Side-chain changes in a minibinder designed against SepF

Target, cell division protein SepF (Terrabacteria group): MGLFSVGKKKKKDEVEEKVLKSDQIVFDSLTHDDDPYLTSLADQLKEGKPLILNFEPLDIDQANKVIAFLSGVVYAIEGDIVNVKEKVFMFASKDVYDDGSMEEFLKEIVE

Starting binder, 76 residues: SIMEEYGVIAAKNAAGIYDEVEEILGDEFDDFVEAIEEFLEAYDNRSEENEEEIEEKIDKFLKLYAKYVEKFLERN

Predicted structure:
Amino acid sequence: MGLFSVGKKKKKDEVEEKVLKSDQIVFDSLTHDDDPYLTSLADQLKEGKPLILNFEPLDIDQANKVIAFLSGVVYAIEGDIVNVKEKVFMFASKDVYDDGSMEEFLKEIVE
Amino acid sequence: SIMEEYGVIAAKNAAGIYDEVEEILGDEFDDFVEAIEEFLEAYDNRSEENEEEIEEKIDKFLKLYAKYVEKFLERN
């Protein structure tokens, strides 16, 4: 009677179209700058996920540490940094900006 | 450019943690210090005449900084 268990629903074929980069955006309001957290952000960047980070909660020393670190990561993956608004920055690889979907998204959150 | 402004932030931050960078970069640390000093000096003296120099200096600095970041990530 093991046949019932064999018929698990495997409808989740990875045959769908390319997932738009705008659907994978990591949003965070930064409240700390510890090394494990920075490593997690870098890993997500290297996976191709764009980061939109609000630096408002950090003091200037924390913000500079995070910006400095992520600038190095962005350079390593040949990406770029966009200032979305005052203390909100986007970090992403180049292909995120080439996708076209991010430009539409950014228009909706900036004037 | 905005990358130059963030490059300045990165260079100044890295200069505050030279002991940590030296431990990770090893033999390339002296080149790293020189790259920071040359970039910040060129940026401080920026004009229409030295934009190409600034681009060259920031690229040199960021290549070494990226090596530091990659090695830092390998330790975690």
């Amino acid at each position: 009677m093991g046949l019932f268990s064999v018929g698990k629903k495997k409808k989740k074929d990875e045959v769908e179209e390319k997932v738009l980069k705008s659907d994978q955006i990591v949003f965070d309001s930064l409240t700390h700058d510890d090394d494990p957290y920075l490593t997690s952000l870098a890993d997500q960047l290297k996976e191709g996920k764009p980061l939109i980070l609000n630096f408002e909660p950090l003091d200037i020393d924390q913000a500079n540490k995070v910006i400095a670190f992520l600038s190095g990561v962005v350079y390593a993956i040949e990406g770029d940094i966009v200032n979305v608004k005052e203390k909100v920055f986007m970090f992403a690889s180049k292909d995120v900006y080439d996708d076209g979907s991010m430009e539409e998204f950014l228009k909706e959150i900036v004037e | 450019s905005i990358m130059e402004e963030y490059g300045v932030i990165a260079a100044k931050n890295a200069a505050g943690i030279y002991d940590e960078v030296e431990e990770i970069l090893g033999d390339e640390f002296d080149d790293f210090v020189e790259a920071i000093e040359e970039f910040l000096e060129a940026y401080d003296n920026r004009s229409e005449e030295n934009e190409e120099e600034i681009e060259e200096k920031i690229d040199k600095f960021l290549k070494l900084y990226a090596k530091y970041v990659e090695k830092f990530l390998e330790r975690n």

The site centres on the SepF helix that includes N64 through A76. It is flanked by target strand residues I81, N83 and F89, and by target helix residues D35, T39 and A42. Binder helix 1 meets the strands and the early part of the central helix, while helix 3 covers SepF A68 to A76 and reaches the flanking helix. All structures and outcomes here come from computational prediction, not measurement, and real binding may differ. Each trial is compared with the parent sequence, the best design up to that point. Residues belong to the binder unless assigned to SepF or the target.

Trial 1. The L73->Y variant's predicted engagement with the target remains about steady. In the parent sequence, L73 on helix 3 rests against SepF T39, A42 and F69. The tyrosine cannot be placed reliably, so contacts do not explain the tolerance. Leucine stays.

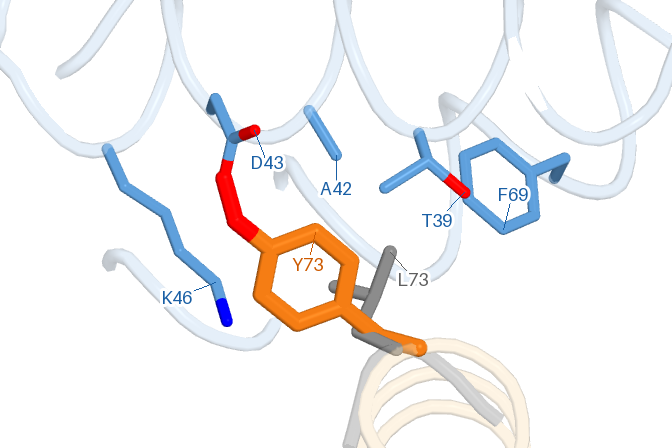
L73->Y near SepF T39, A42 and F69, with the old side chain gray, the new one orange and target residues blue. Throughout, dashed lines are the polar contacts of just the one model drawn; only those that persist from model to model count as bonds in the text.

Trial 2. The F72->S change seems to hurt predicted binding and is dropped. F72, on helix 3, lies against SepF D35 and F69, whereas the serine's position is uncertain. A small polar group probably cannot cover the surface that the ring does.

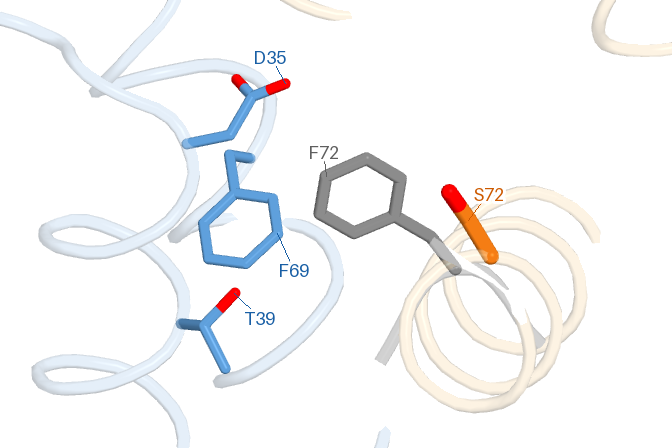
F72->S with SepF D35, T39 and F69.

Trial 3. The binder with L73->K is predicted to underperform the parent sequence, which is retained. No dependable arrangement emerges for the lysine. Its charge plausibly suits the nonpolar surface of SepF A42 and F69 less well than uncharged leucine or tyrosine does.

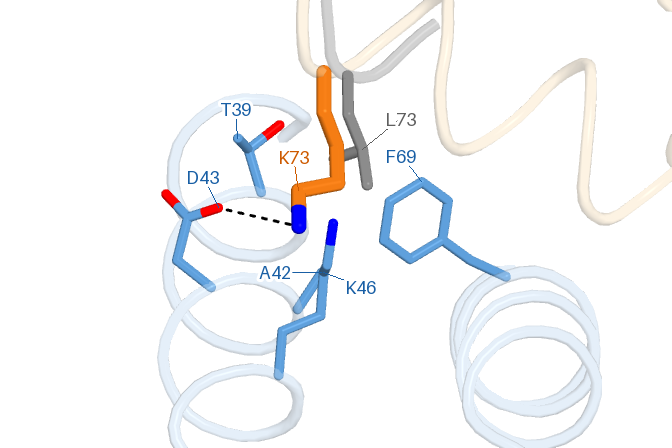
L73->K beside SepF T39, A42, D43, K46 and F69.

Trial 4. The L62->Y variant's engagement with the target is expected to intensify. L62, on helix 3, touches only SepF Y75. Tyrosine keeps that contact and both packs against and hydrogen-bonds to SepF S71, while M3 gains contact with SepF V74. The longer, polar-tipped side chain appears to span this stretch better, and it is carried forward.

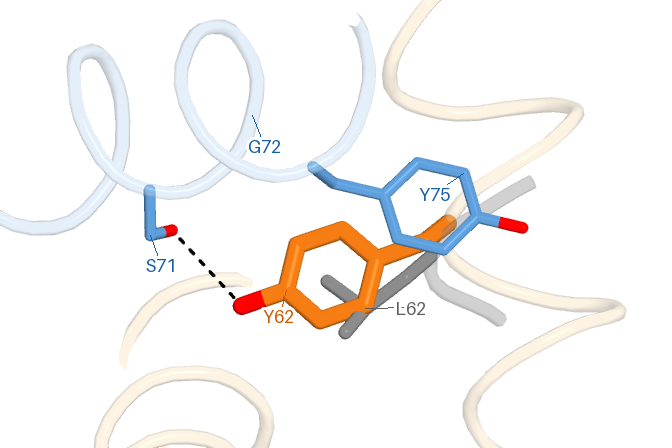
L62->Y with SepF S71, G72 and Y75.

Trial 5. The Y6->F change seems to help predicted binding greatly. Y6, on helix 1, sits among SepF I67, I81 and F89; phenylalanine keeps these neighbours and adds SepF F91. Removing the hydroxyl probably avoids burying a polar group in a hydrophobic pocket. F6 joins Y62 in the parent sequence.

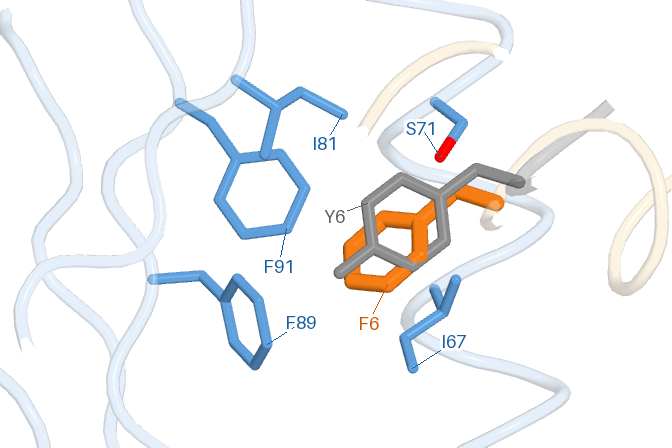
Y6->F among SepF I67, I81, F89 and F91.

Trial 6. The binder with V69->W is predicted to fall far short of the parent sequence. Both side chains meet SepF F69 from helix 3. Y62 gains SepF G72, but I2, Y65 and A66 lose contact with SepF F89, G72 and A76, respectively. The bulky indole may shift how the binder sits, and valine stays.

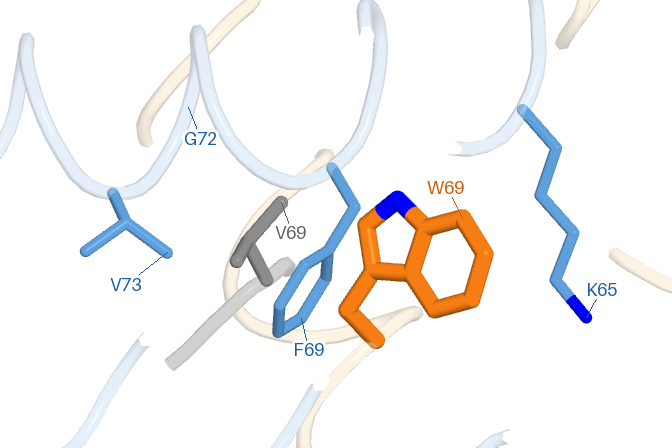
V69->W with SepF K65, F69, G72 and V73.

Trial 7. The A10->L variant's modelled engagement with the target fades sharply. A10, on helix 1, faces SepF A68, and the leucine has no trustworthy placement. Contact between alanines implies a close approach of the helices, probably too close for leucine. Alanine is retained.

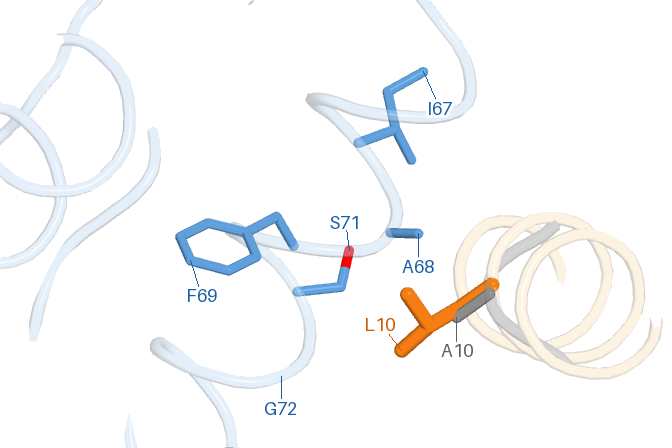
A10->L, overlaid on the parent pose, near SepF I67, A68 and S71.

Trial 8. Together, V69->M and L73->F seem to hurt predicted binding badly, and neither is kept. M69 still meets SepF F69, as does F73, but the leucine's contacts with SepF T39 and A42 disappear. A66 and E70 lose SepF A76 and F72 loses SepF F69, although Y62 gains SepF G72. Added bulk may displace helix 3, but the share of each change is unknown.

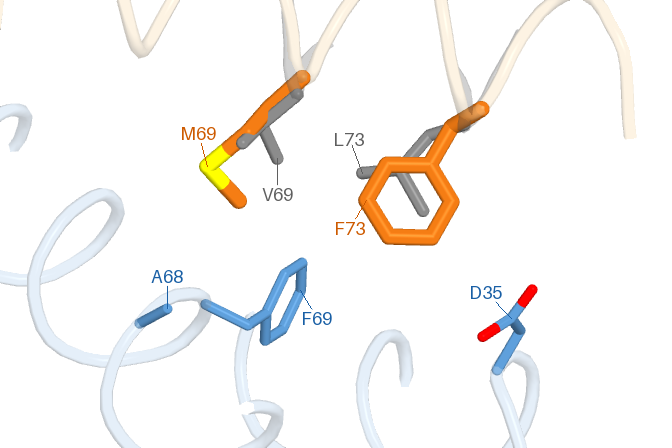
V69->M and L73->F with SepF D35, A68 and F69, the parent binder overlaid on the new pose.

Trial 9. The binder with I9->W is expected to underperform the parent sequence by a wide margin. I9, on helix 1, lies against SepF N64 and I67. The tryptophan's placement is unresolved, so crowding by its large ring is only a possible explanation. Isoleucine remains.

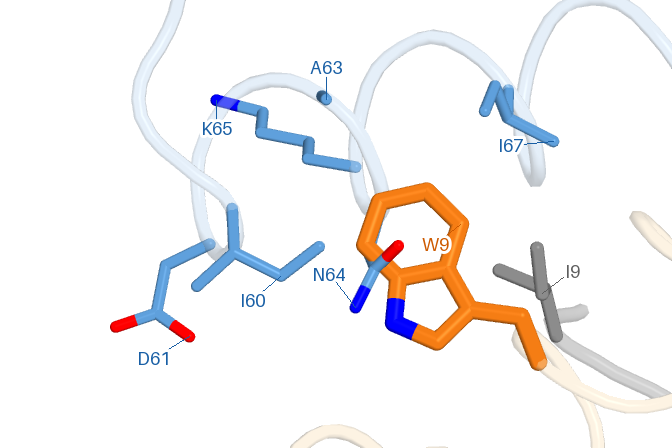
I9->W, overlaid on the parent pose, near SepF A63, N64 and I67.

Trial 10. With Y62->L and N76->L, predicted engagement with the target fades markedly. Leucine at 62 keeps SepF Y75 but gives up SepF S71, and M3 loses SepF V74. The terminal loop residue N76 has no stable partner, and L76 only grazes SepF T39. Given trial 4, the reversion at 62 probably contributes, though N76->L is not tested alone. Both are dropped.

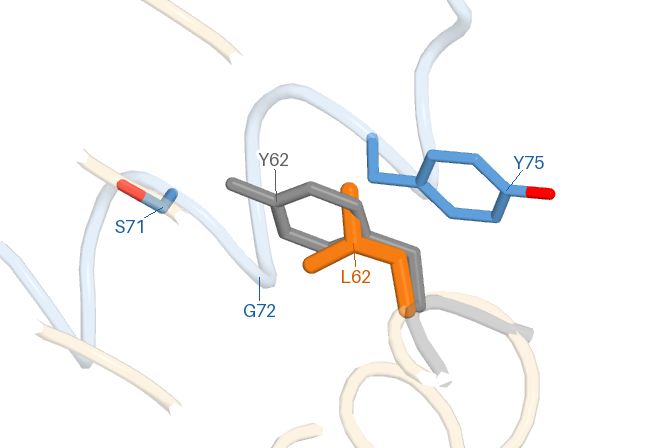
Y62->L with SepF S71, G72 and Y75.

Trial 11. The Y65->H change seems to do little to predicted binding. On helix 3, histidine preserves the tyrosine's hydrogen bond to the SepF A68 backbone but not its packing against SepF A68 and G72. A66 and E70 also lose SepF A76. The hydrogen bond may matter more here than ring size. The parent sequence keeps Y65.

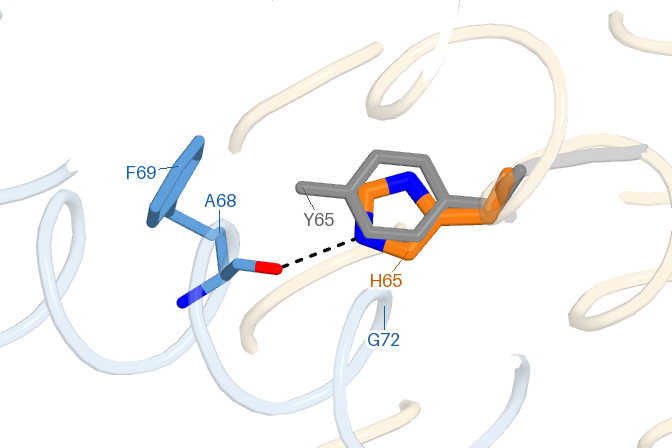
Y65->H beside SepF A68, F69 and G72.

Trial 12. The binder with A10->S and Y62->F is computed to bind far more weakly than the parent sequence. Neither new side chain is located with confidence. Serine adds a hydroxyl where alanine meets SepF A68, and phenylalanine removes one near SepF S71. Either could be costly, and neither is adopted.

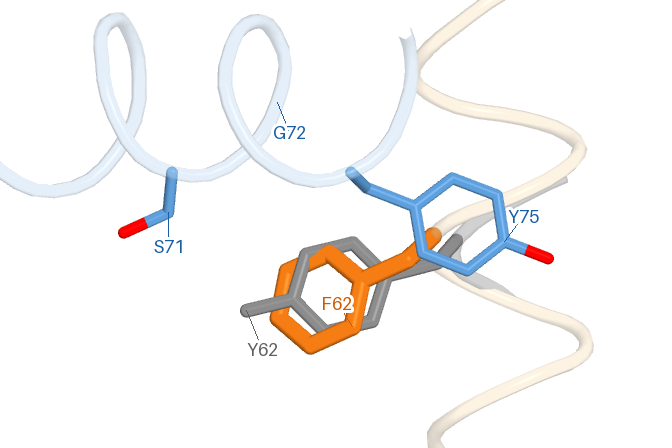
Y62->F, overlaid on the parent pose, with SepF S71, G72 and Y75.

Trial 13. The D59->Y variant's engagement with the target is expected to hold roughly steady. D59, on helix 3, hydrogen-bonds to SepF Y75, which the new tyrosine merely brushes. K63 loses SepF Y75, while V69 gains SepF G72. The hydrogen bond appears dispensable or compensated for, but D59 stays.

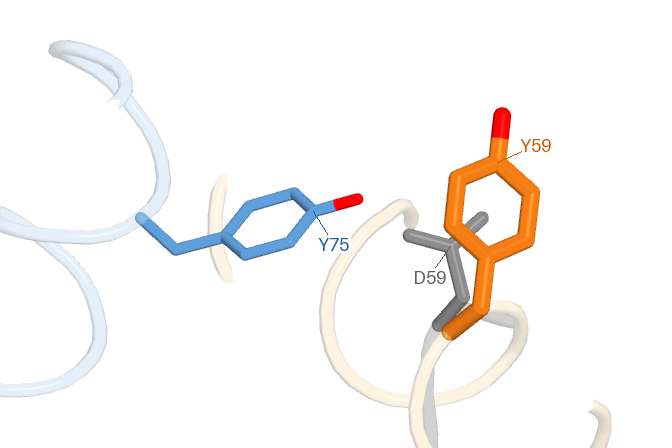
D59->Y next to SepF Y75.

Trial 14. The paired I9->S and V69->L changes seem to hurt modelled binding severely. Serine scarcely reaches SepF N64 and I67, the isoleucine's partners, while L69 adds SepF G72 to its contact with SepF F69. D59 gains a backbone hydrogen bond with SepF Y75 and Y62 gains SepF G72, but K63 loses SepF Y75, and A66 and E70 lose SepF A76. Lost packing at 9, extra bulk at 69 or both may be responsible. Neither is kept.

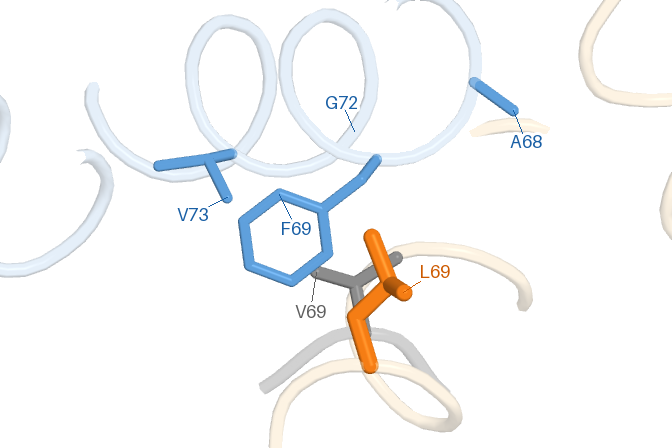
V69->L with SepF A68, F69, G72 and V73.

Trial 15. The binder with Y62->H and N76->L is predicted to trail far behind the parent sequence, which stands. Both new residues are uncertainly positioned. Histidine may be too short to reproduce the tyrosine's fit against SepF S71 and Y75, although an effect of the terminal leucine cannot be excluded.

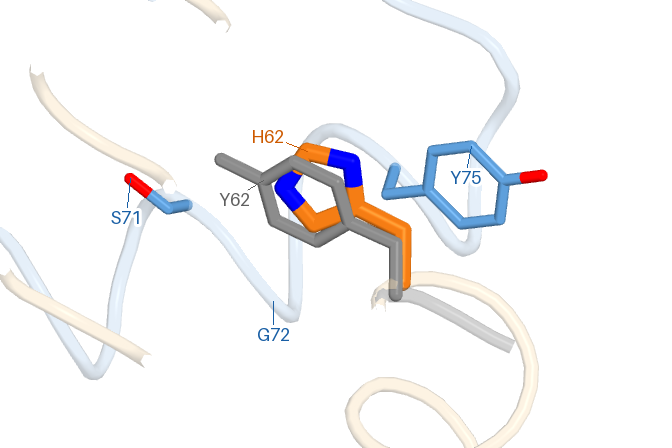
Y62->H with SepF S71, G72 and Y75.

Trial 16. With N13->Y and F72->W, predicted engagement with the target intensifies. On helix 1, N13 touches SepF A68, and tyrosine extends this contact to SepF K65. On helix 3, tryptophan keeps the phenylalanine's partners, SepF D35 and F69. The larger side chains may bury more surface, but the gain cannot be assigned to either alone. Both are carried forward.

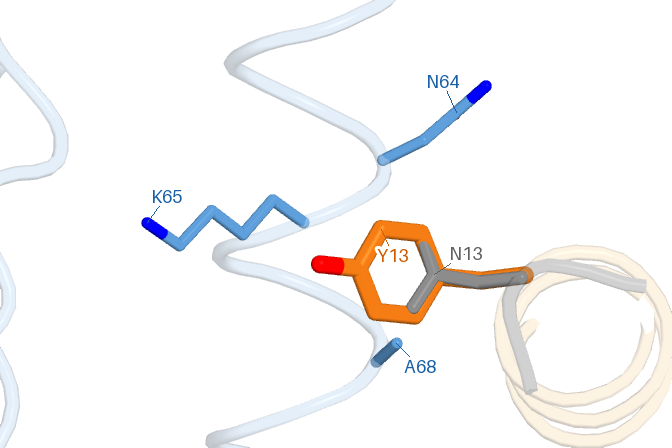
N13->Y beside SepF N64, K65 and A68.

The best design of the series combines Y6->F, N13->Y, L62->Y and F72->W. Its interface is modelled with confidence, and it is predicted to bind far better than the starting binder.

Final sequence: SIMEEFGVIAAKYAAGIYDEVEEILGDEFDDFVEAIEEFLEAYDNRSEENEEEIEEKIDKFYKLYAKYVEKWLERN

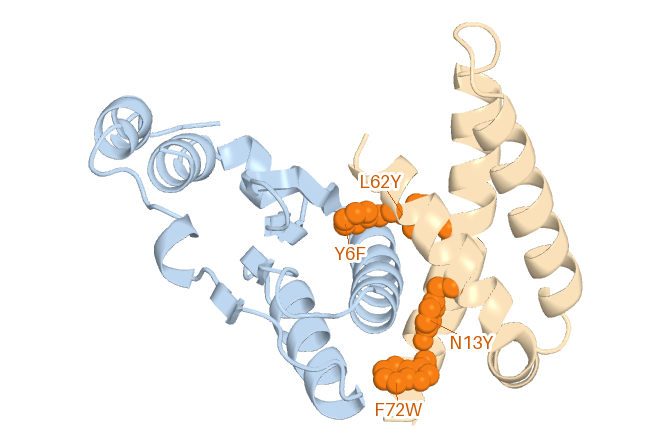
The final complex, with SepF pale blue, the binder pale orange and side chains that differ from the start as orange spheres.

The predictions favour a largely nonpolar face with closely matched side-chain sizes. The clearest preferences are phenylalanine at 6, for the pocket of SepF I67, I81, F89 and F91, and tyrosine at 62, across SepF S71 and Y75. Tyrosine at 13 and tryptophan at 72 are favoured as a pair. Compact residues suit the central target helix: alanine at 10 against SepF A68, valine at 69 against SepF F69, and isoleucine at 9 against SepF N64 and I67. Leucine at 73 bridges SepF T39, A42 and F69. There is some latitude, since 59 and 73 accept tyrosine, and 65 accepts a histidine that keeps the hydrogen bond to the target backbone.

The predictions disfavour added bulk at 9, 10 and 69, a ring hydroxyl at 6, serine at 72 and lysine at 73. Every replacement of Y62 also fares poorly, although each comes with a second change.